User: The target is a glyoxalase/fosfomycin resistance/dioxygenase domain-containing protein.

Target sequence: MQGQSASQAIKPYLFFDGRCDEALEFYTRTLGAKVEQLFRFKDAPPPPPDAQPPEGCGPMTPDMAEKVMHACFTIGGAAVMASDGMCQGKPEFKGISLALDLPTDAAAEKAFAALSEGGQVQMPMGPTFFASRFGMVADRFGVSWMVTSPAPARA

Starting minibinder: SDDDDDDDERRRRRQMLMQRYAQLLIRFGELMEEIQQGEGGSSREELEELWREIWRAFFEMARAFR

Modelled complex:
């Protein structure tokens, strides 16, 4: 199995804090994401006896059973991991942006517009000296994206 | 202020616990993929130990985020 892990030494891990199902559906629809693994708390074997929570303590509610314990999805073959963490509130994604390189202006414009729905445009989509199209947007979950199409070959 | 320092320390501890939990879950995903590809009983033994660690990390995290 040589090469698969080596071809992507860095994989983002995103905590969606209760919104992971919504996020996976969103990225599937908007970016063509493919969900490779989806493991919910209810799919896991029960905790071992020596790892049980103290009586009357812990976050083991029926709602948590339905949440995502671990997921992996790919966009353009690149893996992104995600989970719902502890479902403590709104997801927070500060100081990071995911660079999304798409093959055409049309694909970049389409993805940027879709990511912008319910989000906050940080830099409008348009041409730059390094890219035919470039834009920056925080999506509805607060994940920041830099969406790019290649510079013209003969420019 | 002392309140800002305490909040920073609480935030750092929560981040450390989330990172440990994420590292365990990443390894879990790798083991599940190995098992699906028919790679042996040693992966099952590692999975059981990993599962124990995951649940412990999860409950420790639950206390810290309470």
């Amino acid at each position: 199995m040589q090469g698969q892990s080596a071809s992507q030494a860095i994989k983002p891990y995103l905590f969606f804090d209760g919104r992971c199902d919504e996020a996976l559906e969103f990225y599937t629809r908007t970016l063509g994401a493919k969900v490779e693994q989806l493991f919910r708390f209810k799919d896991a074997p029960p905790p071992p006896p020596d790892a049980q929570p103290p009586e009357g303590c812990g976050p083991m509610t029926p709602d948590m059973a339905e949440k995502v314990m671990h997921a992996c999805f790919t966009i353009g073959g690149a893996a992104v991991m995600a989970s719902d963490g502890m479902c403590q509130g709104k997801p927070e994604f500060k100081g990071i942006s995911l660079a999304l390189d798409l093959p055409t202006d049309a694909a970049a414009e389409k993805a940027f517009a879709a990511l912008s729905e319910g989000g906050q445009v940080q830099m409008p989509m348009g041409p730059t000296f390094f890219a035919s199209r470039f834009g920056m947007v925080a999506d509805r979950f607060g994940v920041s994206w830099m969406v790019t199409s290649p510079a013209p070959a003969r420019a | 202020s002392d309140d800002d320092d305490d909040d920073d320390e609480r935030r750092r501890r929560r981040q450390m616990l989330m990172q440990r939990y994420a590292q365990l879950l990443i390894r879990f995903g790798e083991l599940m993929e190995e098992i699906q590809q028919g790679e042996g009983g040693s992966s099952r033994e590692e999975l059981e130990e990993l599962w124990r660690e995951i649940w412990r990390a999860f409950f420790e995290m639950a206390r810290a985020f309470r």

All structures and outcomes here are computed by a model, not measured in an experiment.

The first swap is F58T. The binder's Phe58, in helix 2, rests against the target's Phe41, Met64 and Met86. What happens?

Model: The variant comes out behind the starting design in the prediction and is dropped. The model cannot place it reliably, so its contacts are unknown. Threonine is probably too small and polar to replace a ring among those hydrophobic residues.

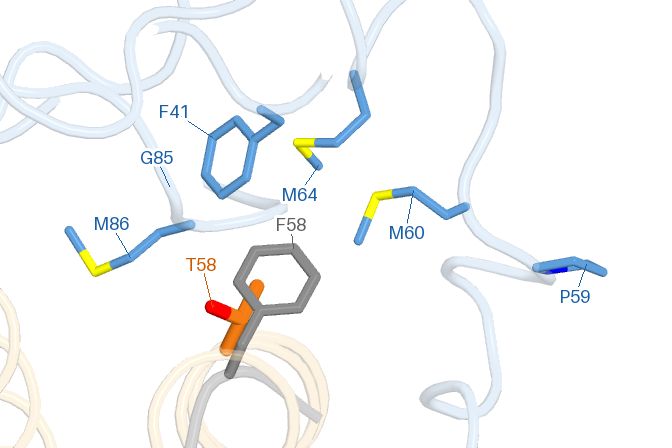
F58T, with the old side chain in gray, the new one in orange, and target residues including Phe41, Met64 and Met86 in blue. Throughout, dashed lines are the polar contacts of just the one model drawn; the discussion ignores those that don't recur across predictions.

User: What about M18K? Met18, in helix 1, touches the target's Phe15.

Model: This variant is more likely to bind, by the model, and becomes the best design so far. Lys18 still touches Phe15, so the contacts don't explain the gain. Its carbon chain may preserve the packing while its charged tip suits the surroundings.

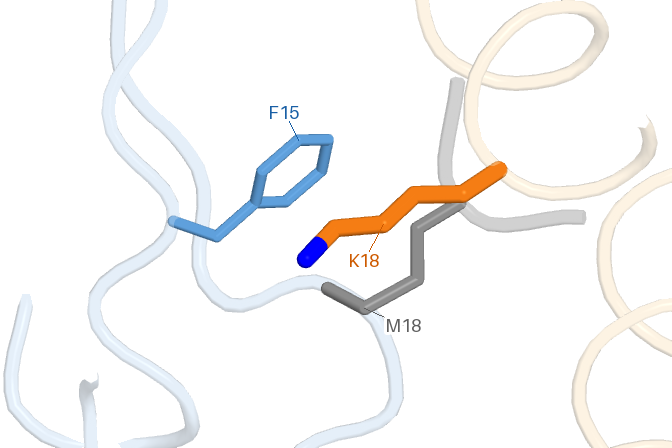
M18K beside the target's Phe15.

User: Next are I26T and I54Q together. Ile26, in helix 1, meets the target's Tyr13 and Met81, while Ile54, in helix 2, grazes its Met69.

Model: The pair falls far behind in the prediction, with no dependable pose, and is discarded. Both swaps make a hydrophobic side chain polar, which could harm the interface or the binder's own fold.

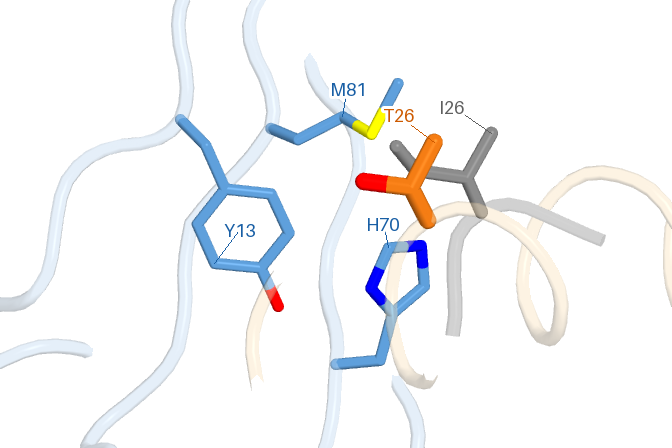
I26T with the target's Tyr13, His70 and Met81.

User: And G29Q with F58Y? The backbone of Gly29, in helix 1, hydrogen-bonds to the target's Gln37, and Phe58 contacts the target's Phe41, Met64 and Met86.

Model: The variant comes out ahead in the prediction, so both swaps join Lys18. Gln29 lies against the target's Gln37, His70 and Cys72 and hydrogen-bonds to His70, while Tyr58 keeps the old ring's partners. Glutamine plausibly fills space that glycine leaves empty, though the two swaps' effects can't be separated.

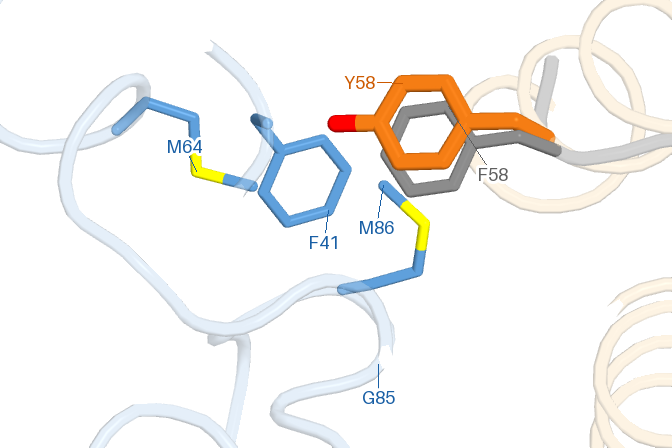
F58Y among the target's Phe41, Met64 and Met86.

User: How does K18Y fare? Lys18 currently leans on the target's Phe15.

Model: By the model it is less likely to bind, so lysine stays. Tyr18 keeps that contact and adds hydrogen bonds to the target's Asp17 and Met86 backbone. Extra contacts need not help: losing a positive charge near the acidic Asp17 may cost more.

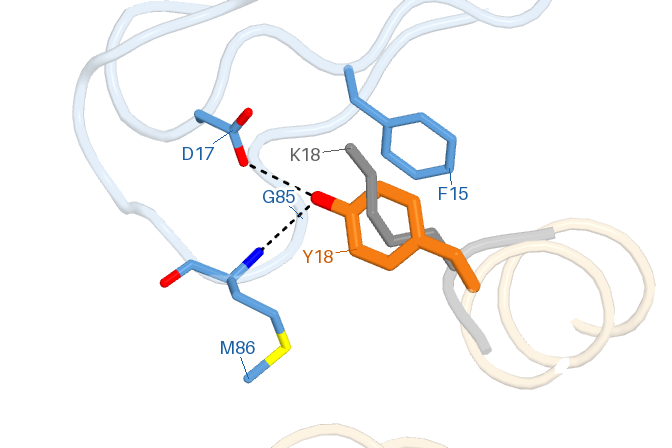
K18Y with the target's Phe15, Asp17 and Met86.

User: What of Q29G with F59R? Gln29 meets the target's Gln37, His70 and Cys72. Phe59, in helix 2, lies along the target's Pro47, Ala51, Pro53 and Pro54.

Model: This variant is far less likely to bind, by the model, and is dropped. Its placement is uncertain. Glycine gives up the side-chain hydrogen bond to His70, and charged arginine probably fits a proline-rich loop less well than a flat ring does.

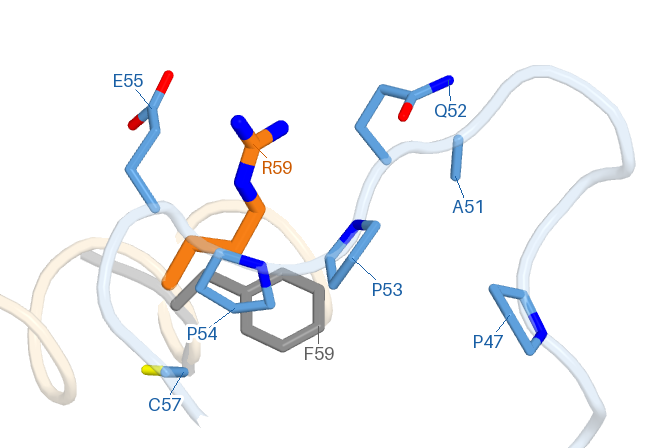
F59R with the target's Pro47, Ala51, Pro53 and Pro54.

User: Now Q29F with R63Q. Gln29 hydrogen-bonds to the target's His70. Arg63, in helix 2, touches the target's Pro54 and hydrogen-bonds to its Gln52 backbone.

Model: The prediction puts this behind the best design so far, which stands. Phe29 contacts the target's Phe39 and His70, and Gln63 still reaches Pro54, but both hydrogen bonds vanish. The binder's Leu25, Phe28 and Trp55 also lose some packing, suggesting a disturbed fit.

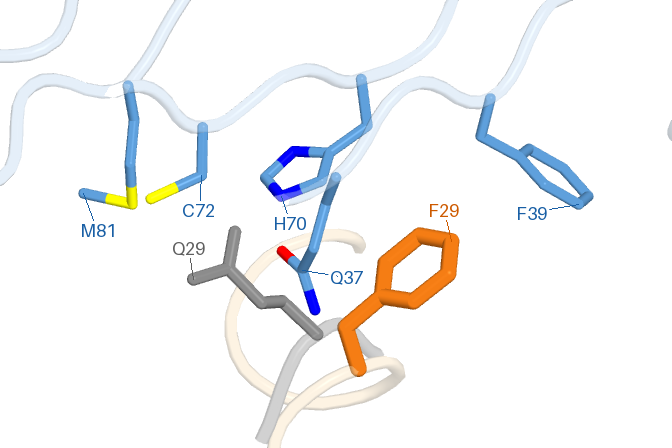
Q29F with the target's Gln37, Phe39 and His70.

User: What about Y21F with R66Q? Tyr21, in helix 1, sits on the target's Met69, and the binder's terminal Arg66 only brushes the target's Glu55 and Gly56.

Model: The pair comes out ahead in the prediction and is carried forward. Phe21 touches the target's Phe41 as well as Met69, Gln66 has no lasting contact, and the binder's Tyr58 gains the target's Met60. Removing the hydroxyl may suit this nonpolar patch, although R66Q could contribute too.

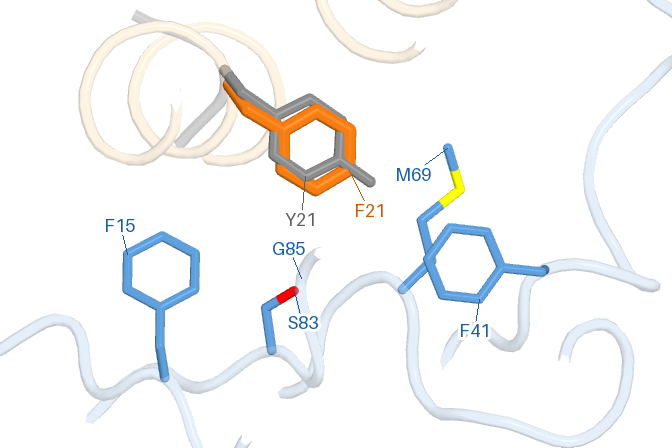
Y21F near the target's Phe41 and Met69.

User: And I26V with Q29H? Ile26 contacts the target's Tyr13 and Met81, and Gln29 its Gln37, His70 and Cys72.

Model: The variant lands far behind in the prediction, and neither swap is kept. Val26 retains only Tyr13. His29 still hydrogen-bonds to His70 but leaves Gln37 and reaches Tyr13 and Met81. The binder's Glu33 and Gln36 gain polar contacts while its Lys18, Phe21 and Ala22 lose packing, so helix 1 may shift unfavorably.

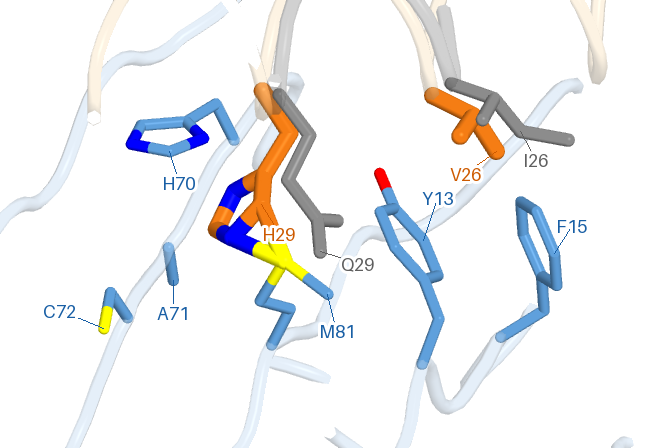
Q29H and I26V, with the old binder overlaid on the new pose, near the target's Tyr13, His70, Cys72 and Met81.

User: Consider M61Q with R63E, both in helix 2. Met61 rests on the target's Met86, and Arg63 now just skims its Pro54.

Model: By the model, binding is far less likely, so both are dropped. No reliable pose emerges. Glutamine may be a poorer partner for Met86, and glutamate may be repelled by the target's nearby Glu55.

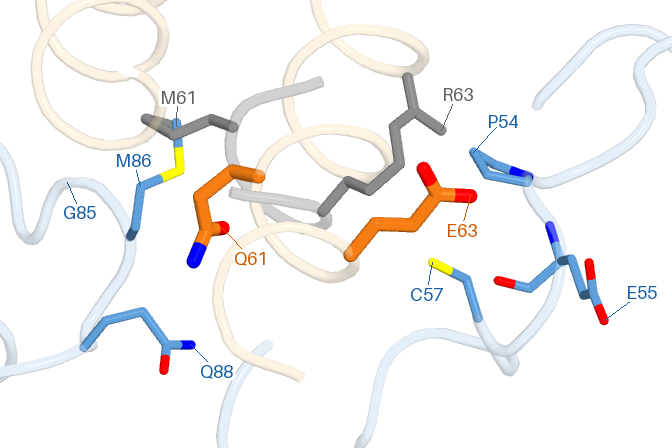
M61Q and R63E with the target's Pro54, Glu55 and Met86.

User: What about K18L with R52I? Lys18 touches the target's Phe15. Arg52, in helix 2, touches the target's Pro48 and forms a salt bridge with its Asp50.

Model: This one comes out behind in the prediction and is set aside. Leu18 contacts the target's Phe15 and Gly85, but Ile52 hardly reaches the loop and cannot form the salt bridge. Removing positive charges near the target's aspartates is a plausible cause.

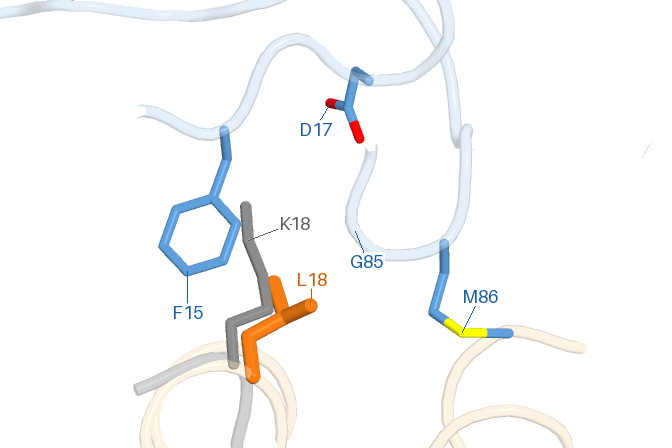
K18L with the target's Phe15, Asp17 and Gly85.

User: And S43A? Ser43, in helix 2, has no consistent contact with the target.

Model: The prediction is about level, and the best design so far keeps its serine. Ala43 makes no steady contact either, which probably explains why so little changes.

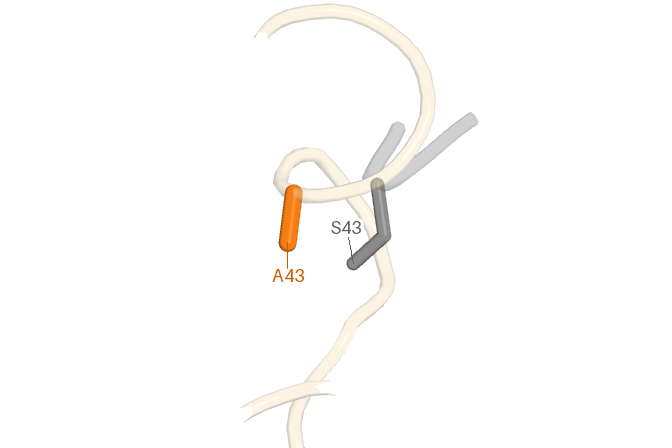
S43A, with no target residue close enough to draw.

User: Next is K18Q with W51M. Lys18 meets the target's Phe15, and Trp51, in helix 2, spans the target's Phe39, Ala44, Pro45 and Met69.

Model: The variant is far less likely to bind, by the model, and is discarded. Gln18 keeps Phe15, but Met51 loses Phe39, and the binder's Phe21 loses the target's Phe41. Methionine probably cannot cover what tryptophan's broad ring does, and the lost charge at 18 may add to the cost.

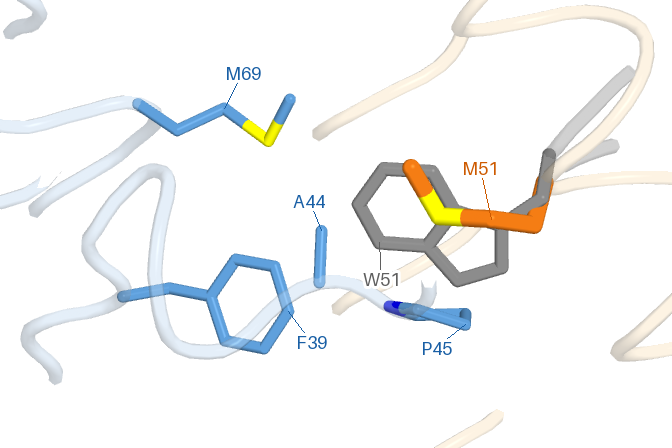
W51M with the target's Phe39, Ala44, Pro45 and Met69.

User: How about Q29I with F59Y? Gln29 hydrogen-bonds to the target's His70, and Phe59 lies against the target's Pro47 and Ala51 through Pro54.

Model: These come out far behind in the prediction and are not kept. The pose is too uncertain to read. Isoleucine's side chain cannot hydrogen-bond, and tyrosine's hydroxyl may crowd the loop, so either could be responsible.

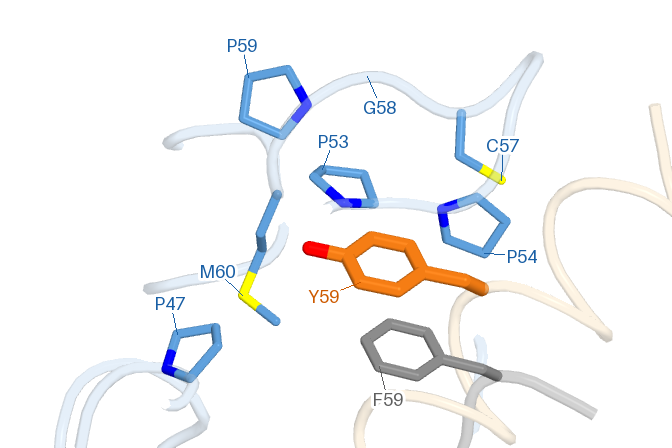
F59Y with the target's Pro47, Pro53, Pro54 and Cys57.

User: What do Q29S and R56V do? Gln29 contacts the target's Gln37, His70 and Cys72. Arg56, in helix 2, forms a salt bridge with the target's Asp50 and touches its Ala51.

Model: They make binding less likely, by the model, so the best design so far stands. Ser29 hydrogen-bonds to both Gln37 and His70 but misses Cys72, and Val56 only grazes Ala51. The shorter side chains may give up more in packing and charge pairing than the hydrogen bonds return.

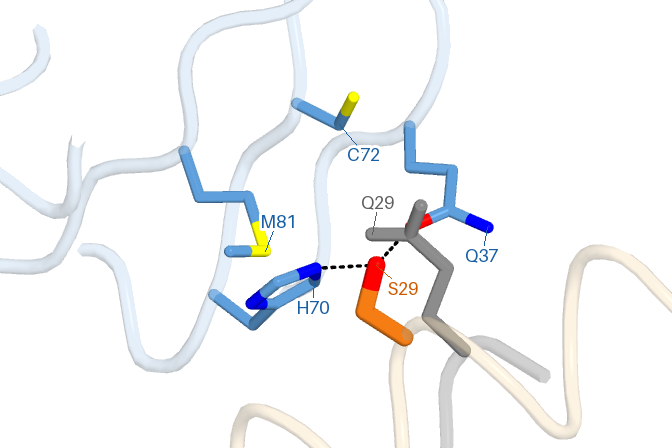
Q29S with the target's Gln37, His70 and Cys72.

User: And R11E with F21M, both in helix 1? Arg11 has no regular target partner, while Phe21 touches the target's Phe41 and Met69.

Model: The prediction places this far behind, without a trustworthy pose, and it is dropped. Flexible methionine may fill the patch less well than a ring. The charge reversal could also matter, by affecting the helix or long-range attraction.

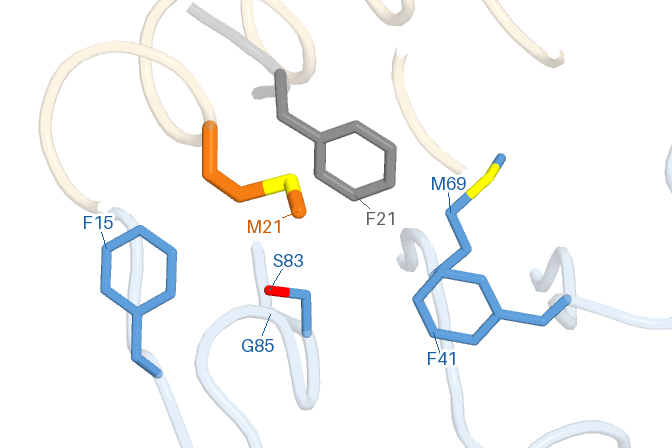
F21M near the target's Phe15, Phe41 and Met69.

User: What about L17A with S43A? Neither Leu17, in helix 1, nor Ser43 stays in contact with the target.

Model: This variant comes out ahead in the prediction and becomes the best design so far. Neither alanine makes a steady contact. Since S43A alone changes little, L17A probably matters, alone or in combination. Elsewhere, the binder's Met61, Ala62 and Arg63 gain contacts with the target's Gly85, Pro54 and Gln52 respectively, while the binder's Arg56 and Phe59 lose some packing. The helices may settle differently, but the contacts offer no direct explanation.

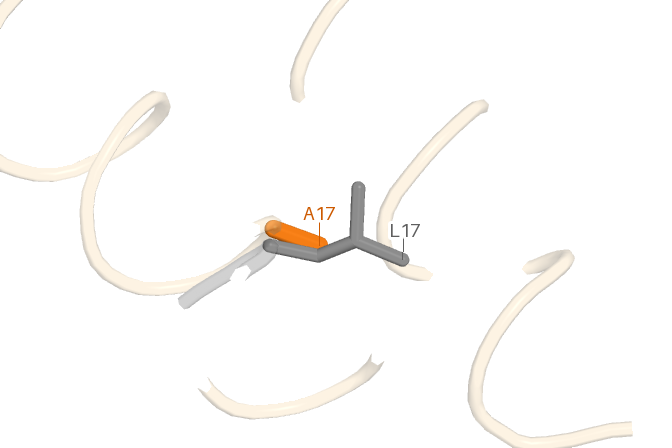
L17A, with no target residue near enough to show.

User: Which design is best overall, and what does this target want from a binder?

Model: The best carries L17A, M18K, Y21F, G29Q, S43A, F58Y and R66Q. It is far more likely to bind than the starting design, by the model, and its interface is predicted with confidence.

Final sequence: SDDDDDDDERRRRRQMAKQRFAQLLIRFQELMEEIQQGEGGSAREELEELWREIWRAYFEMARAFQ

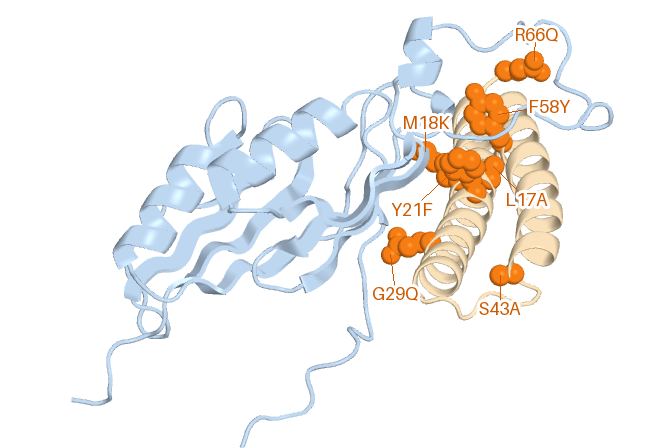
The final complex, with the target in pale blue, the binder in pale orange, and side chains that differ from the start as orange spheres.

The predictions favor a broad hydrophobic face with a few well-placed polar groups. On helix 1, that means Phe21 against the target's Phe41 and Met69, and Ile26 against its Tyr13 and Met81, supported by the binder's Ala22, Leu25 and Phe28. Position 18 does best with lysine, which in the final model forms a salt bridge with the target's Asp17. At 29, the leading designs carry glutamine, combining packing with a hydrogen bond to the target's His70.

On helix 2, the predictions favor large aromatics: Trp51, Trp55 and Phe59 along the target's proline-rich loop, and Tyr58 among its Phe41, Met60, Met64 and Met86. The binder's Met61 and Phe65 also cover Met86, while its Arg52 and Arg63 engage the target's Asp50 and Gln52 backbone.

The predictions disfavor shrinking these hydrophobic side chains, replacing them with strongly polar ones, or removing positive charges near the target's acidic residues. Most of that evidence comes from paired swaps, so it is firmest for a ring over threonine at 58 and for lysine at 18.